The target is a 3-hydroxyacyl-ACP dehydratase, an enzyme of fatty acid synthesis, from a Cyclobacteriaceae bacterium. The site comprises a stretch of strand and nearby helices and loops.

Target sequence: MTRMLINDFFSVQEKHSDSNRIEAALILNPEHAIFTGHFPQKPVVPGVCMVQIVREMIEADRQIKLQLVLADSIKFLNVIDPNETTSINLSVQISVDEVFQYKVAATIFSGEVIYFKLSGIFSIVNG

The starting design is a 66-residue minibinder: MKRTEIRIEGITTDEALERALAIDPEMFPLNIPGSTMRLDRARNRIIVIDEDGNEYVFTFVEREEQ

All structures and binding changes here are computed from modelled interfaces, not measured. Mutations always refer to the binder.

## Step 1: M37Q + A42L

Up, down or flat: how does M37Q + A42L affect binding?

Prediction: Down. The second strand trades a hydrophobic methionine for a polar glutamine, and the following loop gains a leucine. Neither the start nor this variant docks reliably, so contacts cannot explain the drop.

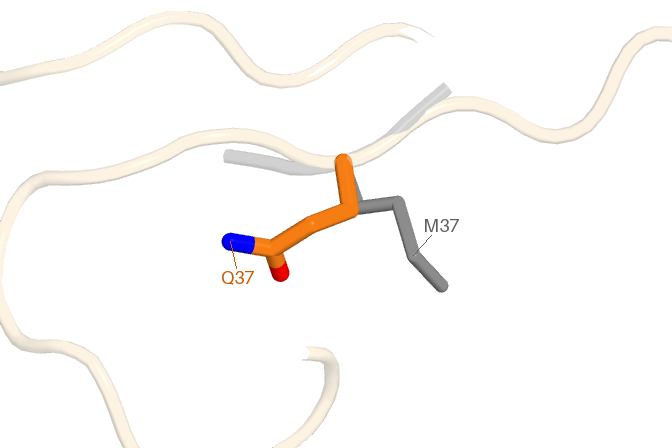
M37Q, with the old binder overlaid on the new pose and no target residue near enough to draw; close-ups show old side chains gray, new ones orange and target residues blue. Only one of the repeated predictions is pictured each time, with dashes for its possible hydrogen bonds; only those that persist from model to model count as bonds in the text.

## Step 2: L30D

Does L30D bind more tightly than the running best?

Prediction: No, binding is essentially unchanged. An acid replaces leucine in the second helix, and the binder's placement stays uncertain.

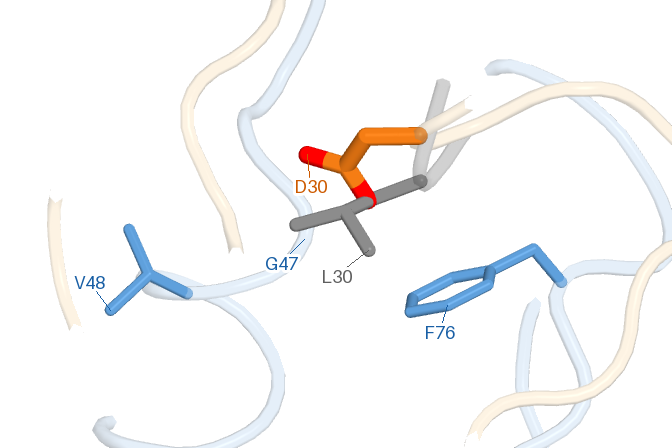
L30D near target Gly47, Val48 and Phe76.

## Step 3: P33L + L39T

How would you describe the impact of P33L + L39T?

Prediction: Negative, most likely. A loop loses its rigid proline and the second strand gets a smaller, more polar residue. Without a dependable pose, neither can be singled out.

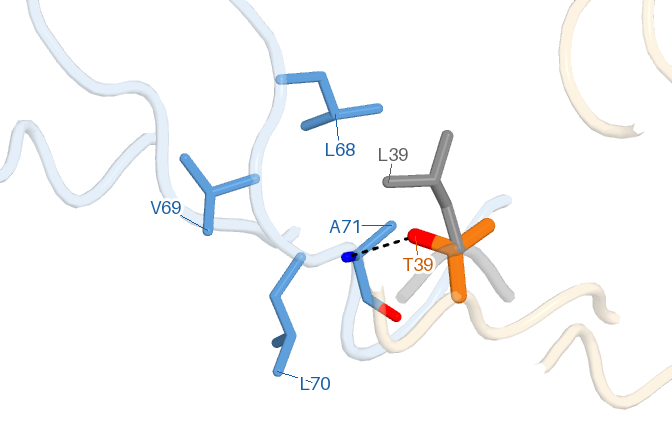
L39T near target Leu68, Val69, Leu70 and Ala71.

## Step 4: R38L + L39K

Does R38L + L39K move binding up, down or not at all?

Prediction: Down. A positive charge and a leucine effectively swap places along the second strand, and no clear interface emerges.

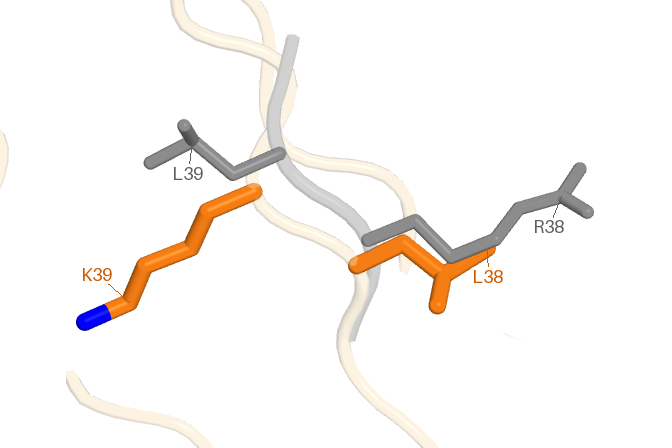
R38L + L39K, with the old binder overlaid on the new pose and no target residue near enough to draw.

## Step 5: S35P + D40L

Does S35P + D40L grip more tightly than the running best?

Prediction: No, binding is weaker. Both mutations lie in the second strand. Proline lacks the backbone NH used in strand pairing, a possible cost, but the docking is too uncertain to tell.

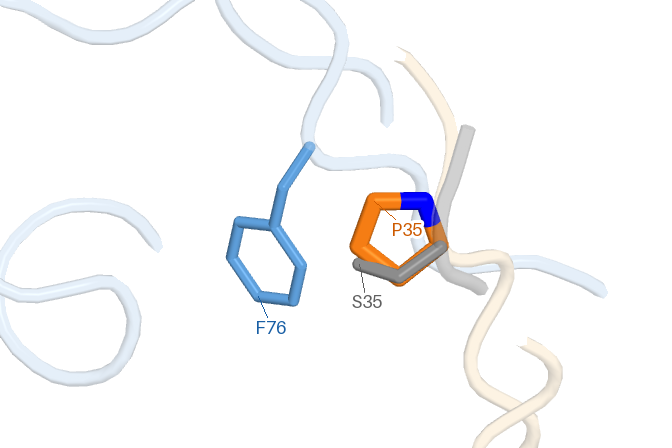
S35P near target Phe76.

## Step 6: E18A + R41Q

What impact does E18A + R41Q have?

Prediction: Negligible, most likely. The first helix loses a negative charge and the loop after the second strand loses a positive one. The pose remains unsettled.

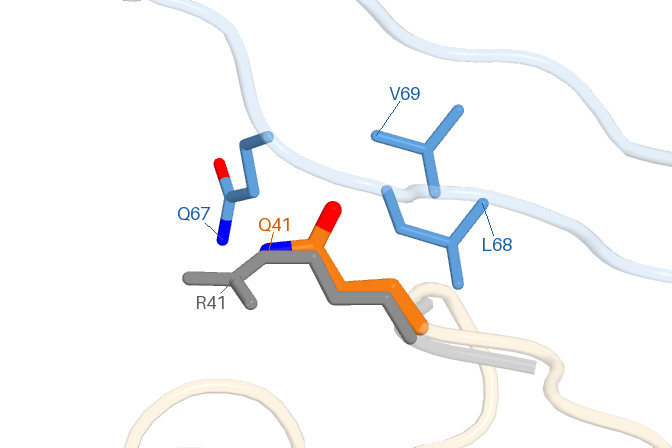
R41Q near target Gln67, Leu68 and Val69.

## Step 7: S35L + R38Q

Up, down or flat for S35L + R38Q?

Prediction: Flat. The second strand becomes greasier and less charged, still without a trustworthy pose. The starting design remains the running best.

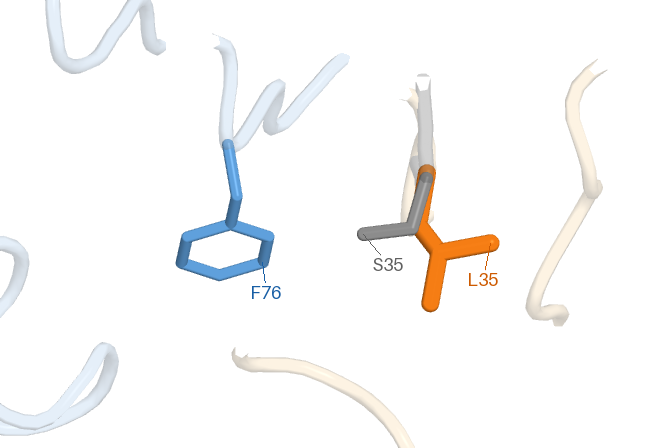
S35L near target Phe76.

## Step 8: R41Q

Does R41Q alone bind more tightly than the running best?

Prediction: Yes, far more tightly, and it is carried forward. A well-defined pose appears. Binder Gln41 hydrogen-bonds to target Gln67, rests against Val69 and pairs backbones with it. Binder Ser35, Met37 and Leu39 pair with target Phe76, Ile74 and Ala71, joining the two strands.

Glutamine's amide suits a polar partner like Gln67. Yet the same mutation brings no gain alongside E18A, so either losing binder Glu18 cancels the benefit or the predicted docking is delicate.

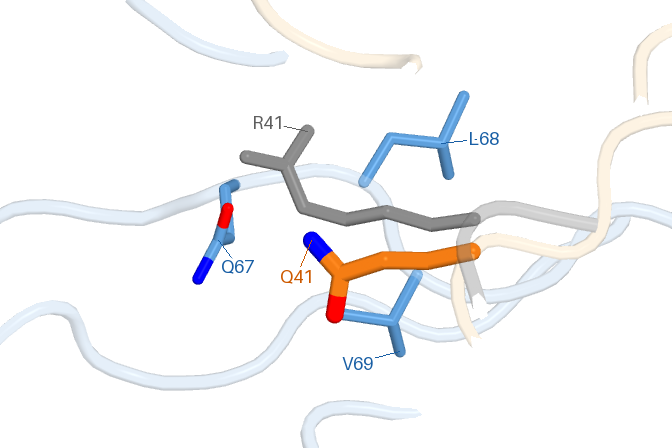
R41Q beside target Gln67, Leu68 and Val69.

## Step 9: N31F + S35T

How would you rate the impact of N31F + S35T?

Prediction: Strongly negative, most likely. In the running best, the binder's loop residue Asn31 touches target Val48 and hydrogen-bonds to its backbone, while Ser35 pairs with target Phe76. Phenylalanine cannot make that side-chain bond, and threonine adds a branch. The pose becomes unreliable, though this pair cannot show which is responsible.

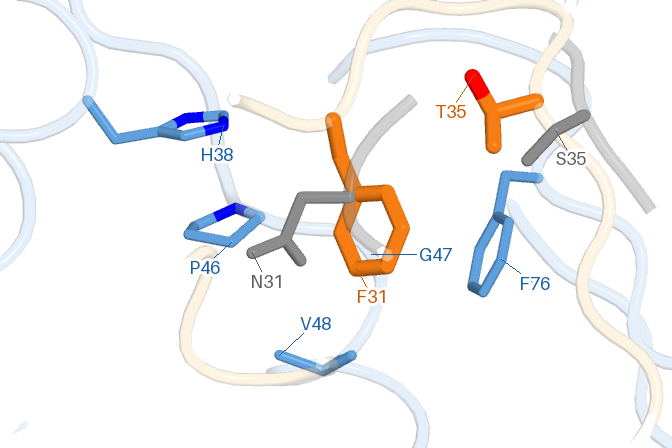
N31F + S35T, overlaid on the earlier pose, with target His38, Pro46, Gly47, Val48 and Phe76.

## Step 10: L39Y

Does L39Y send binding up or down, or leave it flat?

Prediction: Sharply down. Binder Leu39 lies against target Leu68 and Val69. With tyrosine there, the binder no longer docks convincingly. The larger ring may be hard to accommodate in this particular design.

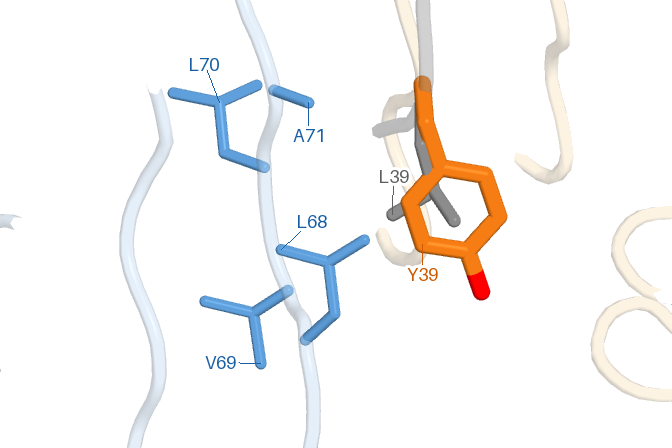
L39Y near target Leu68, Val69, Leu70 and Ala71.

## Step 11: N31F

Does N31F alone bind more tightly than the running best?

Prediction: No, binding is far weaker. The defined pose disappears without any help from S35T. Plausibly, this design depends on the hydrogen bond from binder Asn31 to target Val48.

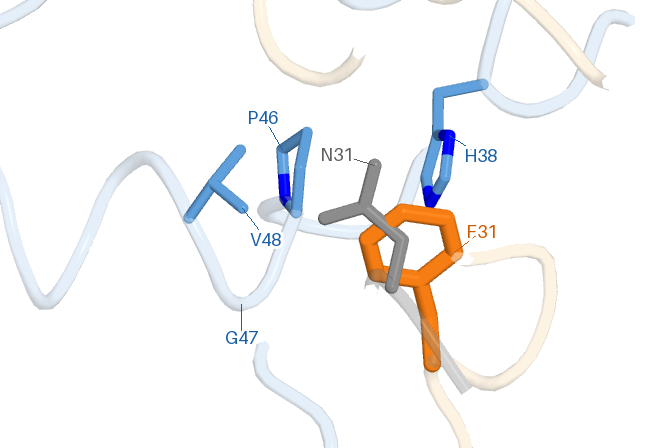
N31F near target His38, Pro46, Gly47 and Val48.

## Step 12: N31F + Y56R

What is the impact of N31F + Y56R?

Prediction: Strongly positive, most likely, and both are carried forward. Binder Phe31 gives up the hydrogen bond but nestles against target Gly47, Val48 and Phe76, a nonpolar patch suited to a ring. Binder Ile23 now meets target Ile34, and binder Phe28 meets target His38 and Phe39. A salt bridge from binder Asp14 to target Arg55 is lost.

Position 56, in the binder's fourth strand, makes no lasting target contact before or after. Since N31F alone does badly, Arg56 probably helps indirectly, perhaps by changing how the binder's own side chains fit together. Y56R alone is untested.

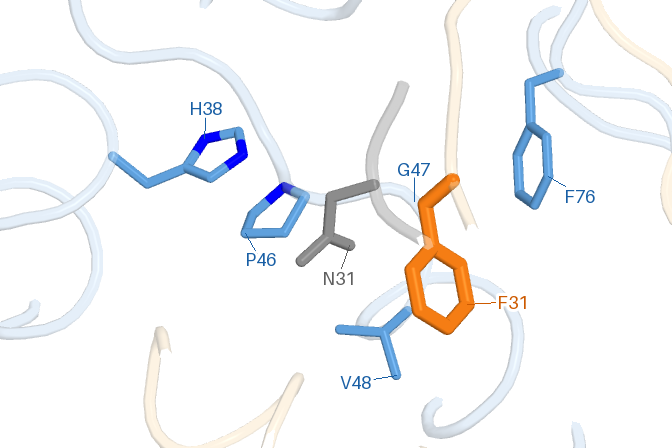
N31F beside target His38, Pro46, Gly47, Val48 and Phe76.

## Step 13: L39Y + Q41R

Up, down or flat with L39Y + Q41R?

Prediction: Up, and this becomes the running best. Binder Tyr39 keeps leucine's contacts with target Leu68 and Val69 and its backbone pairing with Ala71. The restored Arg41 keeps glutamine's interactions and also lays its long side chain against target Gln67. Tyrosine, costly in step 10, evidently fits in this changed setting.

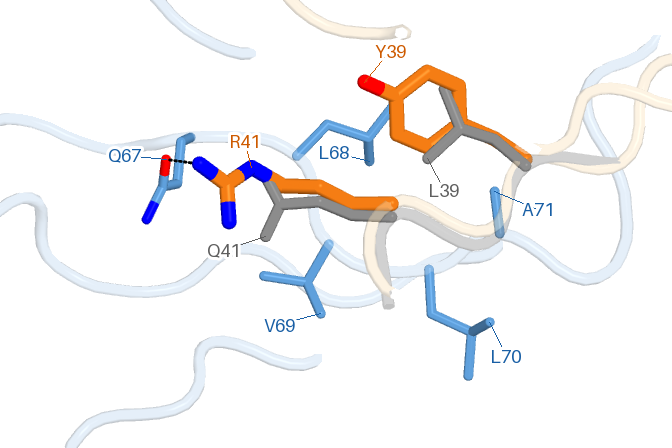
L39Y + Q41R beside target Gln67, Leu68, Val69, Leu70 and Ala71.

## Step 14: Y39L

Does Y39L bind more tightly than the running best?

Prediction: No, binding is far weaker. Leucine touches the same target residues, and binder Ile23 even gains contact with target Pro46, so the contacts do not explain the loss. With Arg41 still present, the reversal suggests that Tyr39 matters to the previous gain, perhaps by covering Leu68 and Val69 more fully in this design.

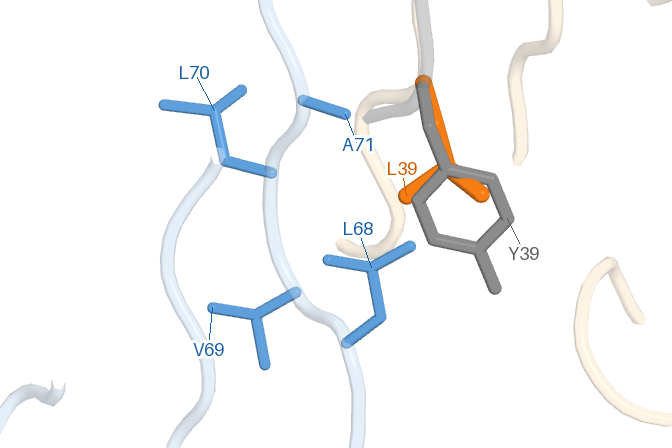
Y39L beside target Leu68, Val69, Leu70 and Ala71.

## Step 15: L21I

How would you describe the effect of L21I?

Prediction: Strongly negative, most likely. Binder Leu21, in the first helix, sits against target Val48, Cys49 and Gln52 and makes a backbone hydrogen bond to Arg3. Isoleucine keeps that packing and also touches Arg3 and Leu5, but loses the bond. Its branch near the backbone, less comfortable in helices, may shift the local geometry.

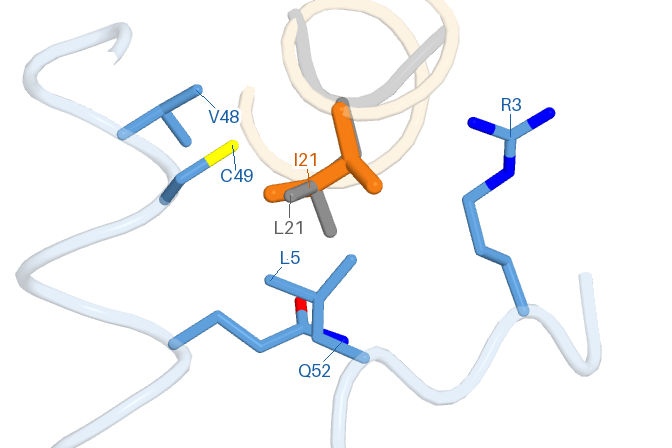
L21I beside target Arg3, Leu5, Val48, Cys49 and Gln52.

## Step 16: M37F + Y39L

Is binding up, down or flat with M37F + Y39L?

Prediction: Far down. Binder Met37 pairs with target Ile74 and tucks against Ile74 and Phe76; the variant has no reliable placement. A rigid ring may fit worse than flexible methionine, but Y39L is already costly alone, so M37F's share is unclear.

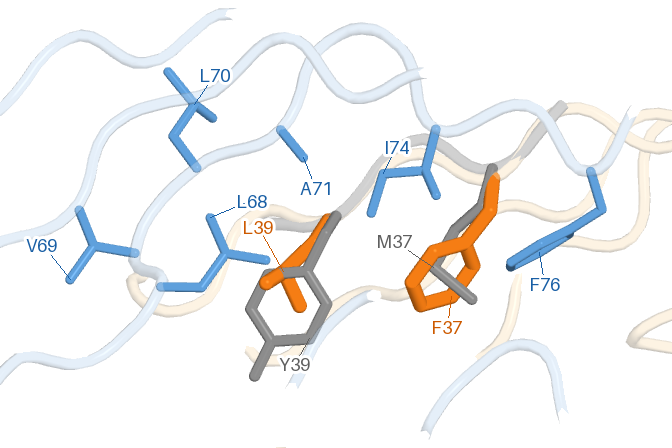
M37F + Y39L near target Leu68, Val69, Leu70, Ala71, Ile74 and Phe76.

## What the target wants

The best design overall comes from step 13. It carries N31F + L39Y + Y56R, with position 41 back to arginine, and has a confidently modelled interface and far better predicted binding than the start.

Final sequence: MKRTEIRIEGITTDEALERALAIDPEMFPLFIPGSTMRYDRARNRIIVIDEDGNERVFTFVEREEQ

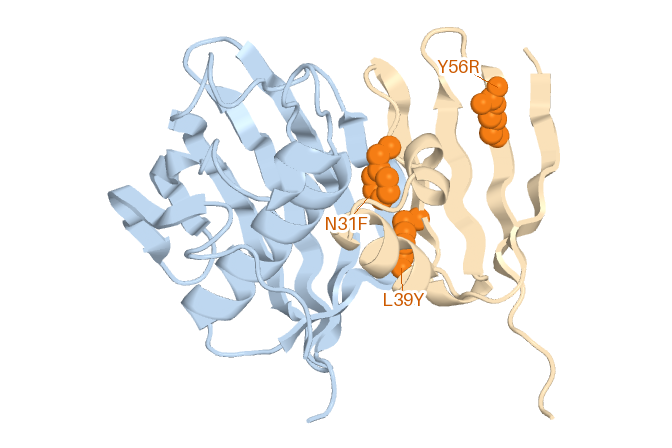
The final complex, target pale blue and binder pale orange, with side chains that differ from the start as orange spheres.

The predictions favor a binder strand that pairs with the target's backbone at Val69, Ala71, Ile74 and Phe76. Along it, the best design places methionine at 37 against target Ile74 and Phe76, tyrosine at 39 over Leu68 and Val69, and a long hydrogen-bonding side chain at 41 beside Gln67.

Nonpolar contacts complete the modelled interface: binder Leu21 against target Val48 and Cys49, Ile23 and Phe28 around target Ile34, His38 and Phe39, and Phe31 against target Gly47, Val48 and Phe76.

The predictions argue against isoleucine at 21, against returning to leucine at 39 in the final design, and against Phe31 without Arg56. They favor both new rings only in combination with other changes, so avoid judging a side chain apart from the design that carries it.